# Designing a minibinder against a PTS EIIB type-2 domain

The target was a PTS EIIB type-2 domain-containing protein, and the sequence used here may represent just one domain of it. EIIB domains pass a phosphoryl group to incoming sugars in the bacterial phosphotransferase system.

Target sequence: MKIMAVCGSGLGSSFMMEMNIKKVLKAMDMTADVEHADLGSVTPDVADVFVMAKDIAYSANLPPEKVIIINNIIDLKEVEQKIRDYFNK

The starting design was a helical minibinder of 93 residues: PLEELRRLFRSKDYDAALRYLDDYLRNFDRYTAGFSPEEKRAHRGFLEILQILVRNGVIDVEILRAFKDRYVEKFPIMREEFRQLIEDVRAAQ

Computed backbone of the complex, before any changes:
Amino acid sequence: MKIMAVCGSGLGSSFMMEMNIKKVLKAMDMTADVEHADLGSVTPDVADVFVMAKDIAYSANLPPEKVIIINNIIDLKEVEQKIRDYFNK
Amino acid sequence: PLEELRRLFRSKDYDAALRYLDDYLRNFDRYTAGFSPEEKRAHRGFLEILQILVRNGVIDVEILRAFKDRYVEKFPIMREEFRQLIEDVRAAQ
């Protein structure tokens, strides 16, 4: 499984989002490849699930069923909640 | 070059720290004249992490240590800078 962190900003925010996703997956005992890409380079076929901040989500041309929207990328409780809810559907 | 940021963290002047980070990142090429491309990438990511943490009021030794461990794996060149900043935050507690 491949999870893509989609960022519209610089290296630091991409790094933080990628790290926080990895941290949450470890806490959930879940194995996945986590990478990041900018908004302009992402297509629906490059990953199974896309995680992105709220402010860029409406600009992404991605199937809504493959997208997890995070309001605050440093809120680990939110990140875990959103990921857990997505995979428990 | 990062001595001013460390002084601000030691004094817990996070409003000034955020203004300094914003200025540094806005004028990054000026502050990093002479840096190699790898040094520029490593310093920019480090400052962006700090900018996000300061903006959200999340300056904590344990949080910084967690980011240091992962960040230094990718950018070993930043190990000393990260270590020094963590010591400044700890000393200010």

The site on the target comprised a loop from S9 to L11 and the helix following it, from G12 to K23. Nearby lay H36, on a strand, and I73 and I74, in another loop. This surface offered a mixture of exposed backbone, hydrophobic side chains and charged groups.

All structures and binding effects described here were computed, and it would take experiments to confirm them. Each variant was made from the best design so far and compared with it. Mutations always refer to the binder.

## N56D

N56D, in the binder's third helix, was predicted to impair binding. Replacing asparagine with aspartate preserved the shape of the side chain but turned a neutral amide into a negative charge. Neither the starting design nor the variant could be placed on the target with confidence, so the loss could not be traced to any contact. N56 was retained.

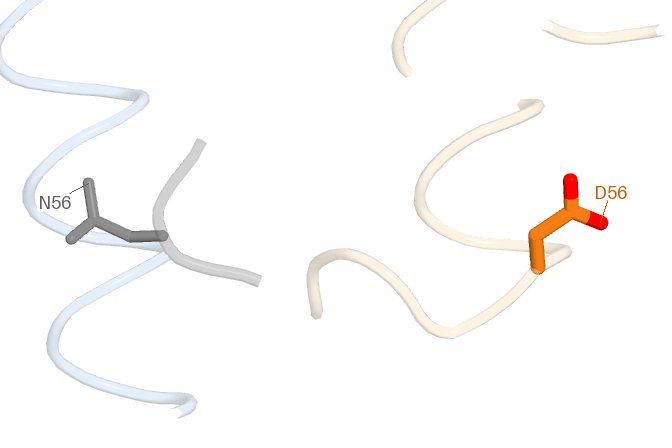
N56D, with the old binder laid onto the new pose and no target residue near enough to draw; close-ups show the old side chain in gray, the new one in orange and target residues in blue. In every panel, a dashed line is a polar contact in that particular model; the text counts only contacts that most of the models share.

## F75Y

The F75Y variant was expected to bind about as well as the starting design. The mutation added a hydroxyl to an aromatic ring in a binder loop, making a hydrogen bond possible in principle. The binding arrangement remained uncertain with either residue, however, and the mutation was not kept.

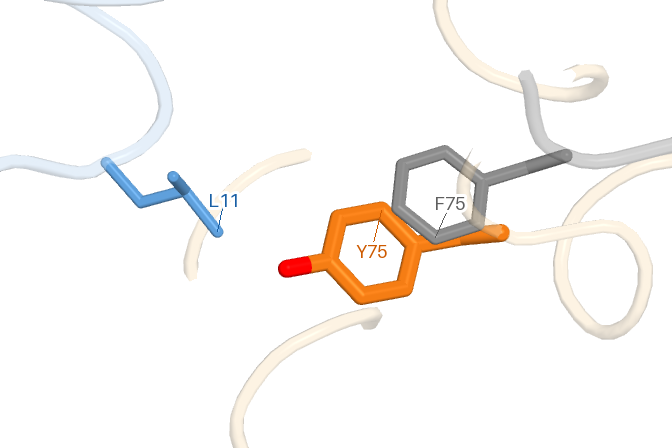
F75Y, shown with L11 of the target.

## K40R

K40R made no appreciable difference to predicted binding. This exchange in the third helix conserved the positive charge while spreading it over a broader guanidinium group. There was still no reliable model of the complex from which to read contacts, and the starting design remained the best so far.

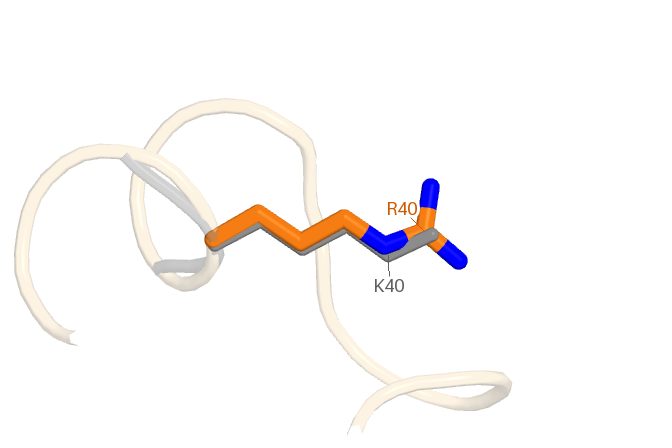
K40R, with the old binder laid onto the new pose and no target residue close enough to be drawn.

## I52F

With I52F, the design was predicted to bind worse. A branched aliphatic side chain in the third helix gave way to a larger, rigid ring. The extra bulk may have been hard to accommodate, but neither version docked convincingly enough to support a specific explanation. Isoleucine stayed.

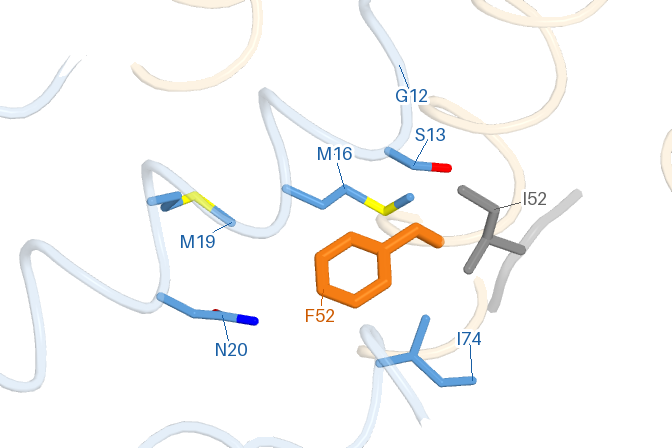
I52F, shown with target residues G12, S13, M16, M19, N20 and I74.

## E48Q

The E48Q variant was expected to be a much stronger binder. With glutamate at this position in the third helix, the design had no well-defined place on the target. With glutamine it acquired one, in which Q48 lightly brushed the target's S9, G10, L11, G12 and S13.

Glutamate and glutamine are almost the same size, but the amide is neutral and can donate hydrogen bonds as well as accept them. This stretch of the target has small side chains and accessible backbone, so a plausible inference is that the amide could settle against it without the cost of partly burying a charge. Such light contacts did not by themselves account for the size of the gain. E48Q was carried forward as the best design so far.

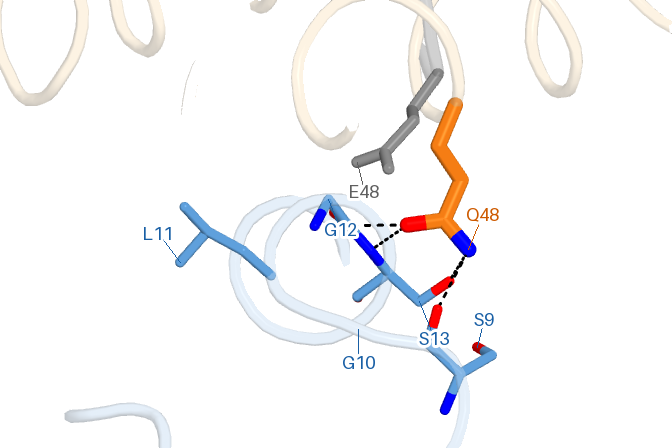
E48Q beside target residues S9, G10, L11, G12 and S13.

## R41L

R41L was predicted to impair binding severely. The binder's R41, in the third helix, had packed against L11 of the target, and after the mutation the complex no longer had a dependable arrangement.

Leucine might seem a natural partner for another leucine, but arginine also has a hydrocarbon stem that can lie against a nonpolar group while its charged tip stays in water. The shorter, branched replacement may have lacked the necessary reach, or the charge itself may have mattered. R41 was kept.

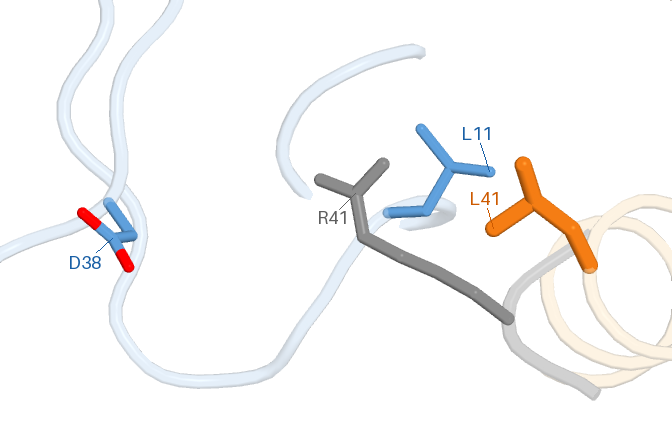
R41L, shown with the target's L11 and D38.

## Y71F

The design carrying Y71F was expected to be a far weaker binder. From the binder's fourth helix, Y71 had packed against the target's L11 and F15 and formed a hydrogen bond with H36. The phenylalanine variant could not be positioned reliably.

This mutation removed only the hydroxyl and left the ring intact. The result therefore suggested that aromatic packing was insufficient here, and that the hydrogen bond to H36 helped fix the binder's orientation. Tyrosine was retained.

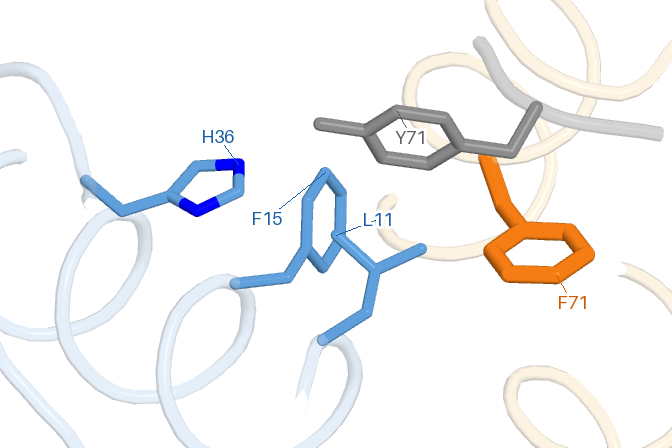
Y71F, with the variant laid onto the earlier design's pose, near target residues L11, F15 and H36.

## Q48W

Q48W led to much worse predicted binding. The light contact between Q48 and the target's S9 to S13 segment gave way to a complex with no clearly defined geometry.

Tryptophan is neutral, like glutamine, so the absence of a charge was evidently not enough at this position. Its large, rigid indole probably could not fit so close to the target's backbone. Taken together, the residues tried here pointed to a need for an uncharged polar group of modest size, and Q48 remained.

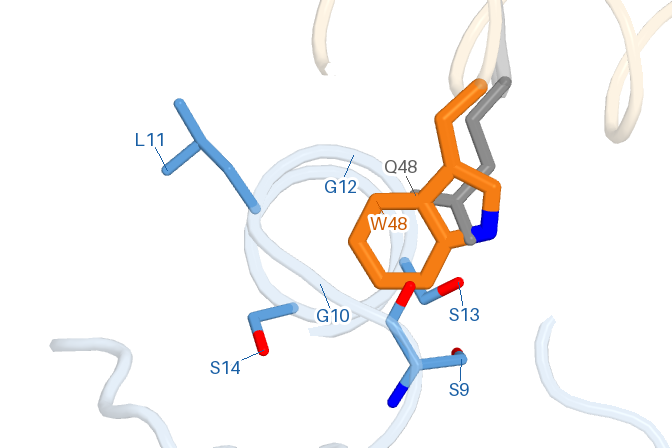
Q48W, with the variant laid onto the earlier design's pose, beside target residues S9 through S14.

## I63V

The I63V variant was predicted to bind far worse. In the fourth helix, I63 had rested against M16 and M19 on the target's helix, whereas the valine variant had no trustworthy docking arrangement.

Valine keeps the branching and hydrophobicity of isoleucine but is one carbon shorter. That carbon may have been needed to reach the methionines and exclude water from between the helices. A chemically conservative mutation can be costly where packing is close, and this one was discarded.

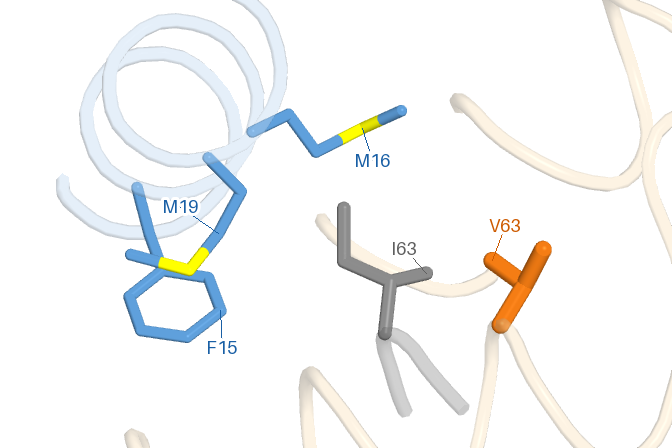
I63V, with the variant laid onto the earlier design's pose, facing the target's F15, M16 and M19.

## R70Q

For R70Q, the prediction was a large impairment of binding. R70, also in the fourth helix, had packed on the target's F15 and made a salt bridge with E18, although it lay near the like charge of K22. With glutamine, the binder's placement became uncertain.

The mutation would have relieved any repulsion from K22, but it also removed the charge that paired with E18 and shortened the side chain lying against F15. Those favorable interactions apparently outweighed the repulsion, though this variant could not separate their contributions. Arginine stayed in place.

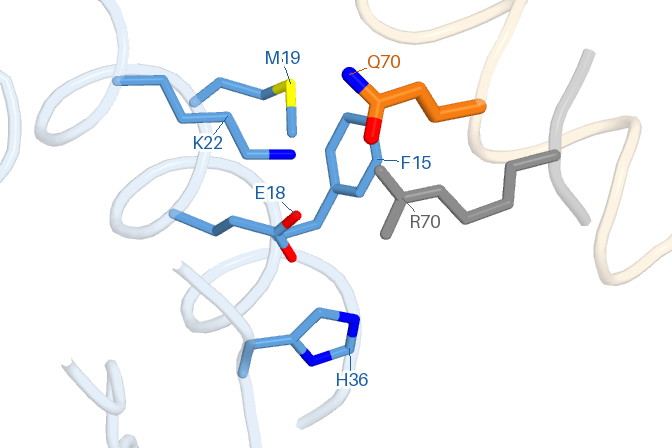
R70Q, with the variant laid onto the earlier design's pose, among target residues F15, E18, M19, K22 and H36.

## F67I

F67I was expected to make the design a much weaker binder. The ring of F67 had projected from the fourth helix to pack against both L11 and F15 of the target. Once it was replaced, no convincing bound arrangement remained.

Isoleucine is hydrophobic too, but it is shorter and has no flat aromatic face. It was probably unable to cover the surface presented by these two target residues, and the mutation was not adopted.

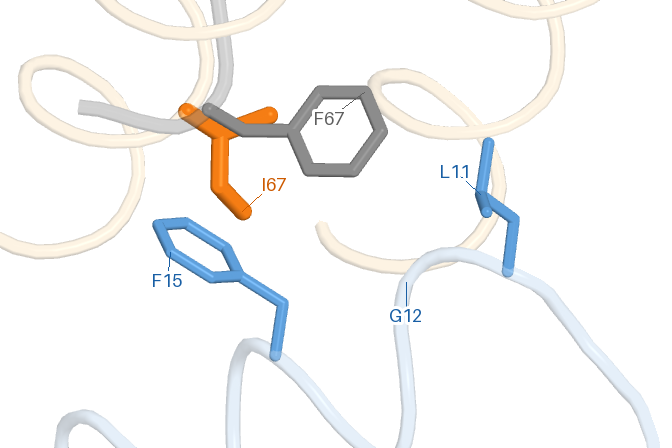
F67I, shown with target residues L11, G12 and F15.

## F67W

The F67W variant was predicted to bind better. W67 packed against the same target residues as phenylalanine had, L11 and F15, but contacts changed around it. The binder's R44 and Q48 now packed on the target's G10, and its I52 on S13, while Y71 lost its contact with L11.

The broader indole may have filled the space more completely and seated the third helix more snugly against the target. This reading also fitted the result with isoleucine, since the predictions at position 67 improved with increasing aromatic surface. F67W joined E48Q in the best design so far.

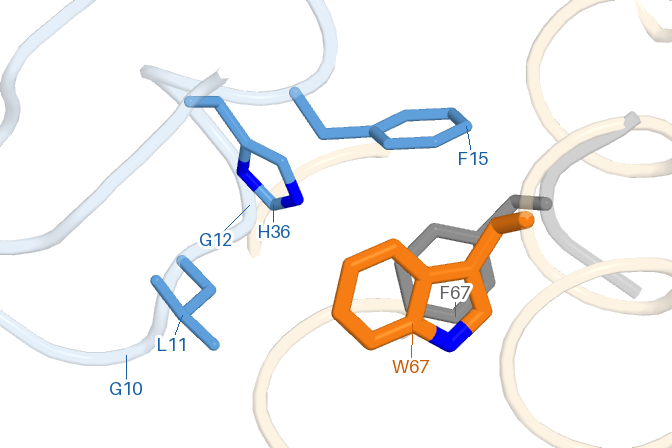
F67W, shown with target residues G10, L11, G12, F15 and H36.

## L64V

L64V was predicted to impair binding. Neither leucine nor valine at this position in the fourth helix made a persistent contact with the target, so the interface offered no direct explanation. Valine is smaller and less favorable in helices, and it may have disturbed the support for the neighboring I63 and W67. L64 was kept.

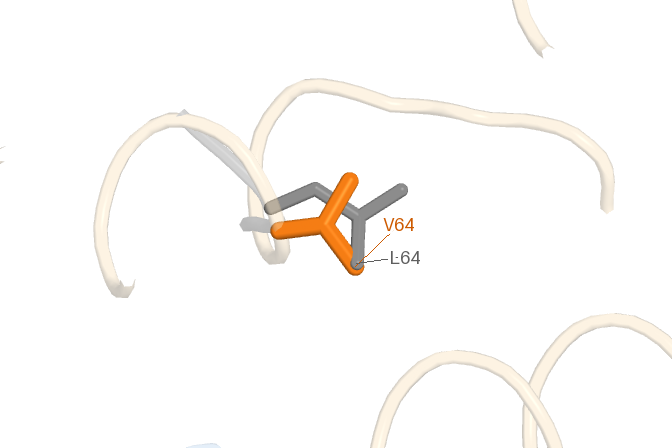
L64V, with no target residue close enough to be drawn.

## D60E

With D60E, the design was expected to be a far weaker binder. D60, in the loop between the third and fourth helices, had formed a salt bridge with the target's K23. E60 made no lasting contact with the target, and the binder shifted.

In the new position, the binder's Q48 hydrogen-bonded to the backbone of L11, N56 hydrogen-bonded to the target's N72, and W67 packed on M16. However, I63 lost its packing against F15 and M16, and A66 lost its packing against F15. The charge was unchanged, so the extra methylene probably put the carboxylate in the wrong place or altered the loop. The new contacts did not appear to compensate, and D60 was retained.

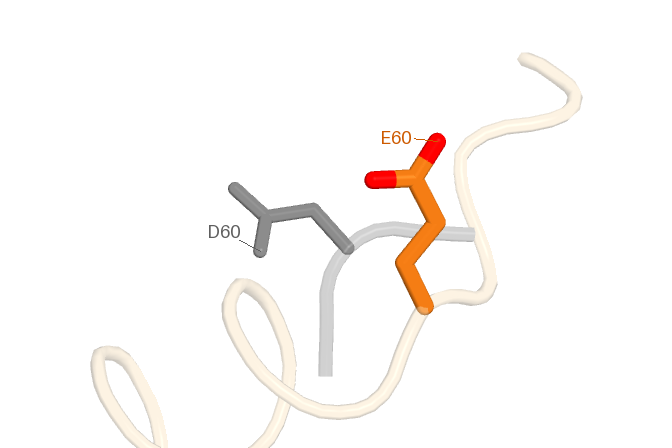
D60E, with the old binder laid onto the new pose and no target residue within drawing range.

## L53Y

L53Y was predicted to improve binding. Both leucine and tyrosine at this position in the third helix packed against the target's M16, so the gain did not come with a new partner. Methionine often packs favorably against aromatic rings, and tyrosine may have offered it a better surface, although the contacts alone could not establish this. L53Y was carried forward alongside E48Q and F67W.

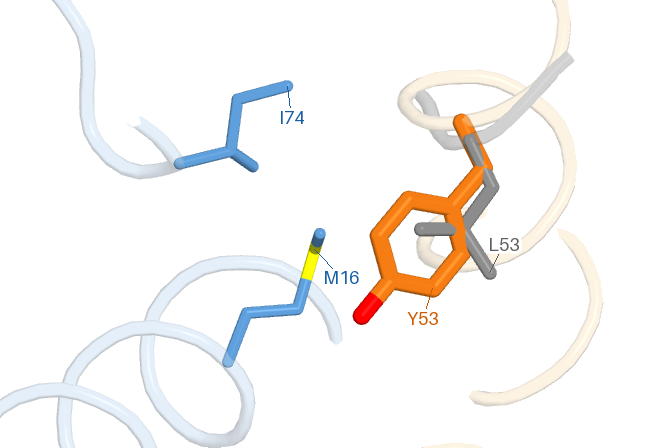
L53Y, shown with the target's M16 and I74.

## I77S

The I77S variant was expected to bind about as well as the best design so far. A hydrophobic side chain in the fifth helix became a small polar one, but neither had a consistent contact with the target. That was compatible with a position contributing little to the interface. The mutation was not kept.

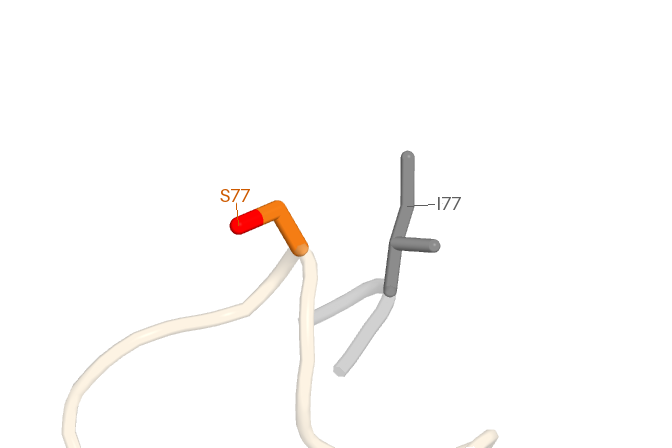
I77S, with no target residue near enough to appear.

## V89I

V89I left predicted binding essentially unchanged. The mutation added a carbon farther along the fifth helix, where neither valine nor isoleucine engaged the target in a sustained way. With no apparent benefit from the larger side chain, V89 remained.

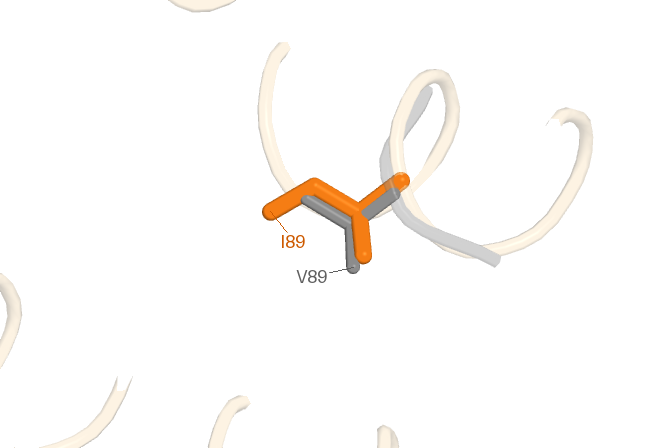
V89I, with no target residue lying close enough to be shown.

## The final design: E48Q/L53Y/F67W

The best design overall was E48Q/L53Y/F67W. It was predicted to bind far better than the starting design, and its interface was modelled with confidence.

Final sequence: PLEELRRLFRSKDYDAALRYLDDYLRNFDRYTAGFSPEEKRAHRGFLQILQIYVRNGVIDVEILRAWKDRYVEKFPIMREEFRQLIEDVRAAQ

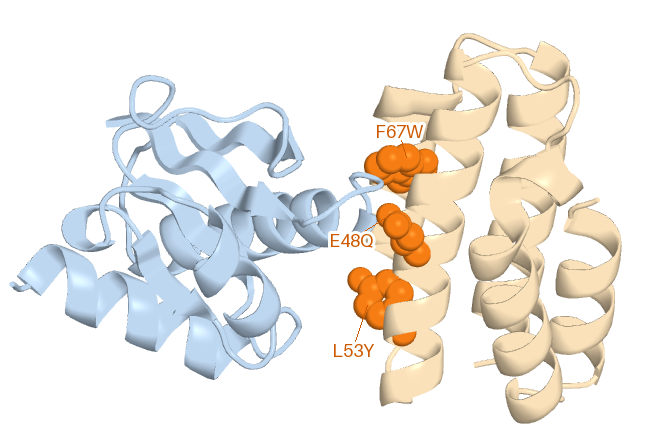
The whole final complex, with the target in pale blue, the binder in pale orange and the side chains that differ from the start as orange spheres.

## What this target wants from a binder

The predictions favored a binder that presented two helices to the target. The third helix followed the target's loop and the start of its helix, with R41 against L11 and R44 against G10. Position 48 was best served by a modestly sized neutral amide, and in the final model Q48 packed on G10 and hydrogen-bonded to the backbone of S9 and G12. Farther along, I49, I52 and Y53 gathered around the target's M16, with tyrosine preferred to leucine at position 53, and N56 rested against the target's I74.

The fourth helix covered the target's F15 with I63, A66, W67, R70 and Y71. Here the predictions favored the full length of isoleucine at position 63, which also reached M19, and a large aromatic side chain at position 67, which also met L11. Specific polar partners bordered this hydrophobic patch: the binder's Y71 paired with H36, R70 with E18, and the short D60 side chain with K23.

The predictions argued against glutamate or tryptophan at position 48, shorter side chains at 41, 63, 64, 67 and 70, removal of the Y71 hydroxyl, and lengthening of D60. N56D and I52F were also unfavorable, though they were tested only before the complex was well defined. The mutations tried at positions 40, 75, 77 and 89 made little difference. Overall, the models favored close hydrophobic packing on the target's L11, F15, M16 and M19, bordered by polar side chains of the right length and charge.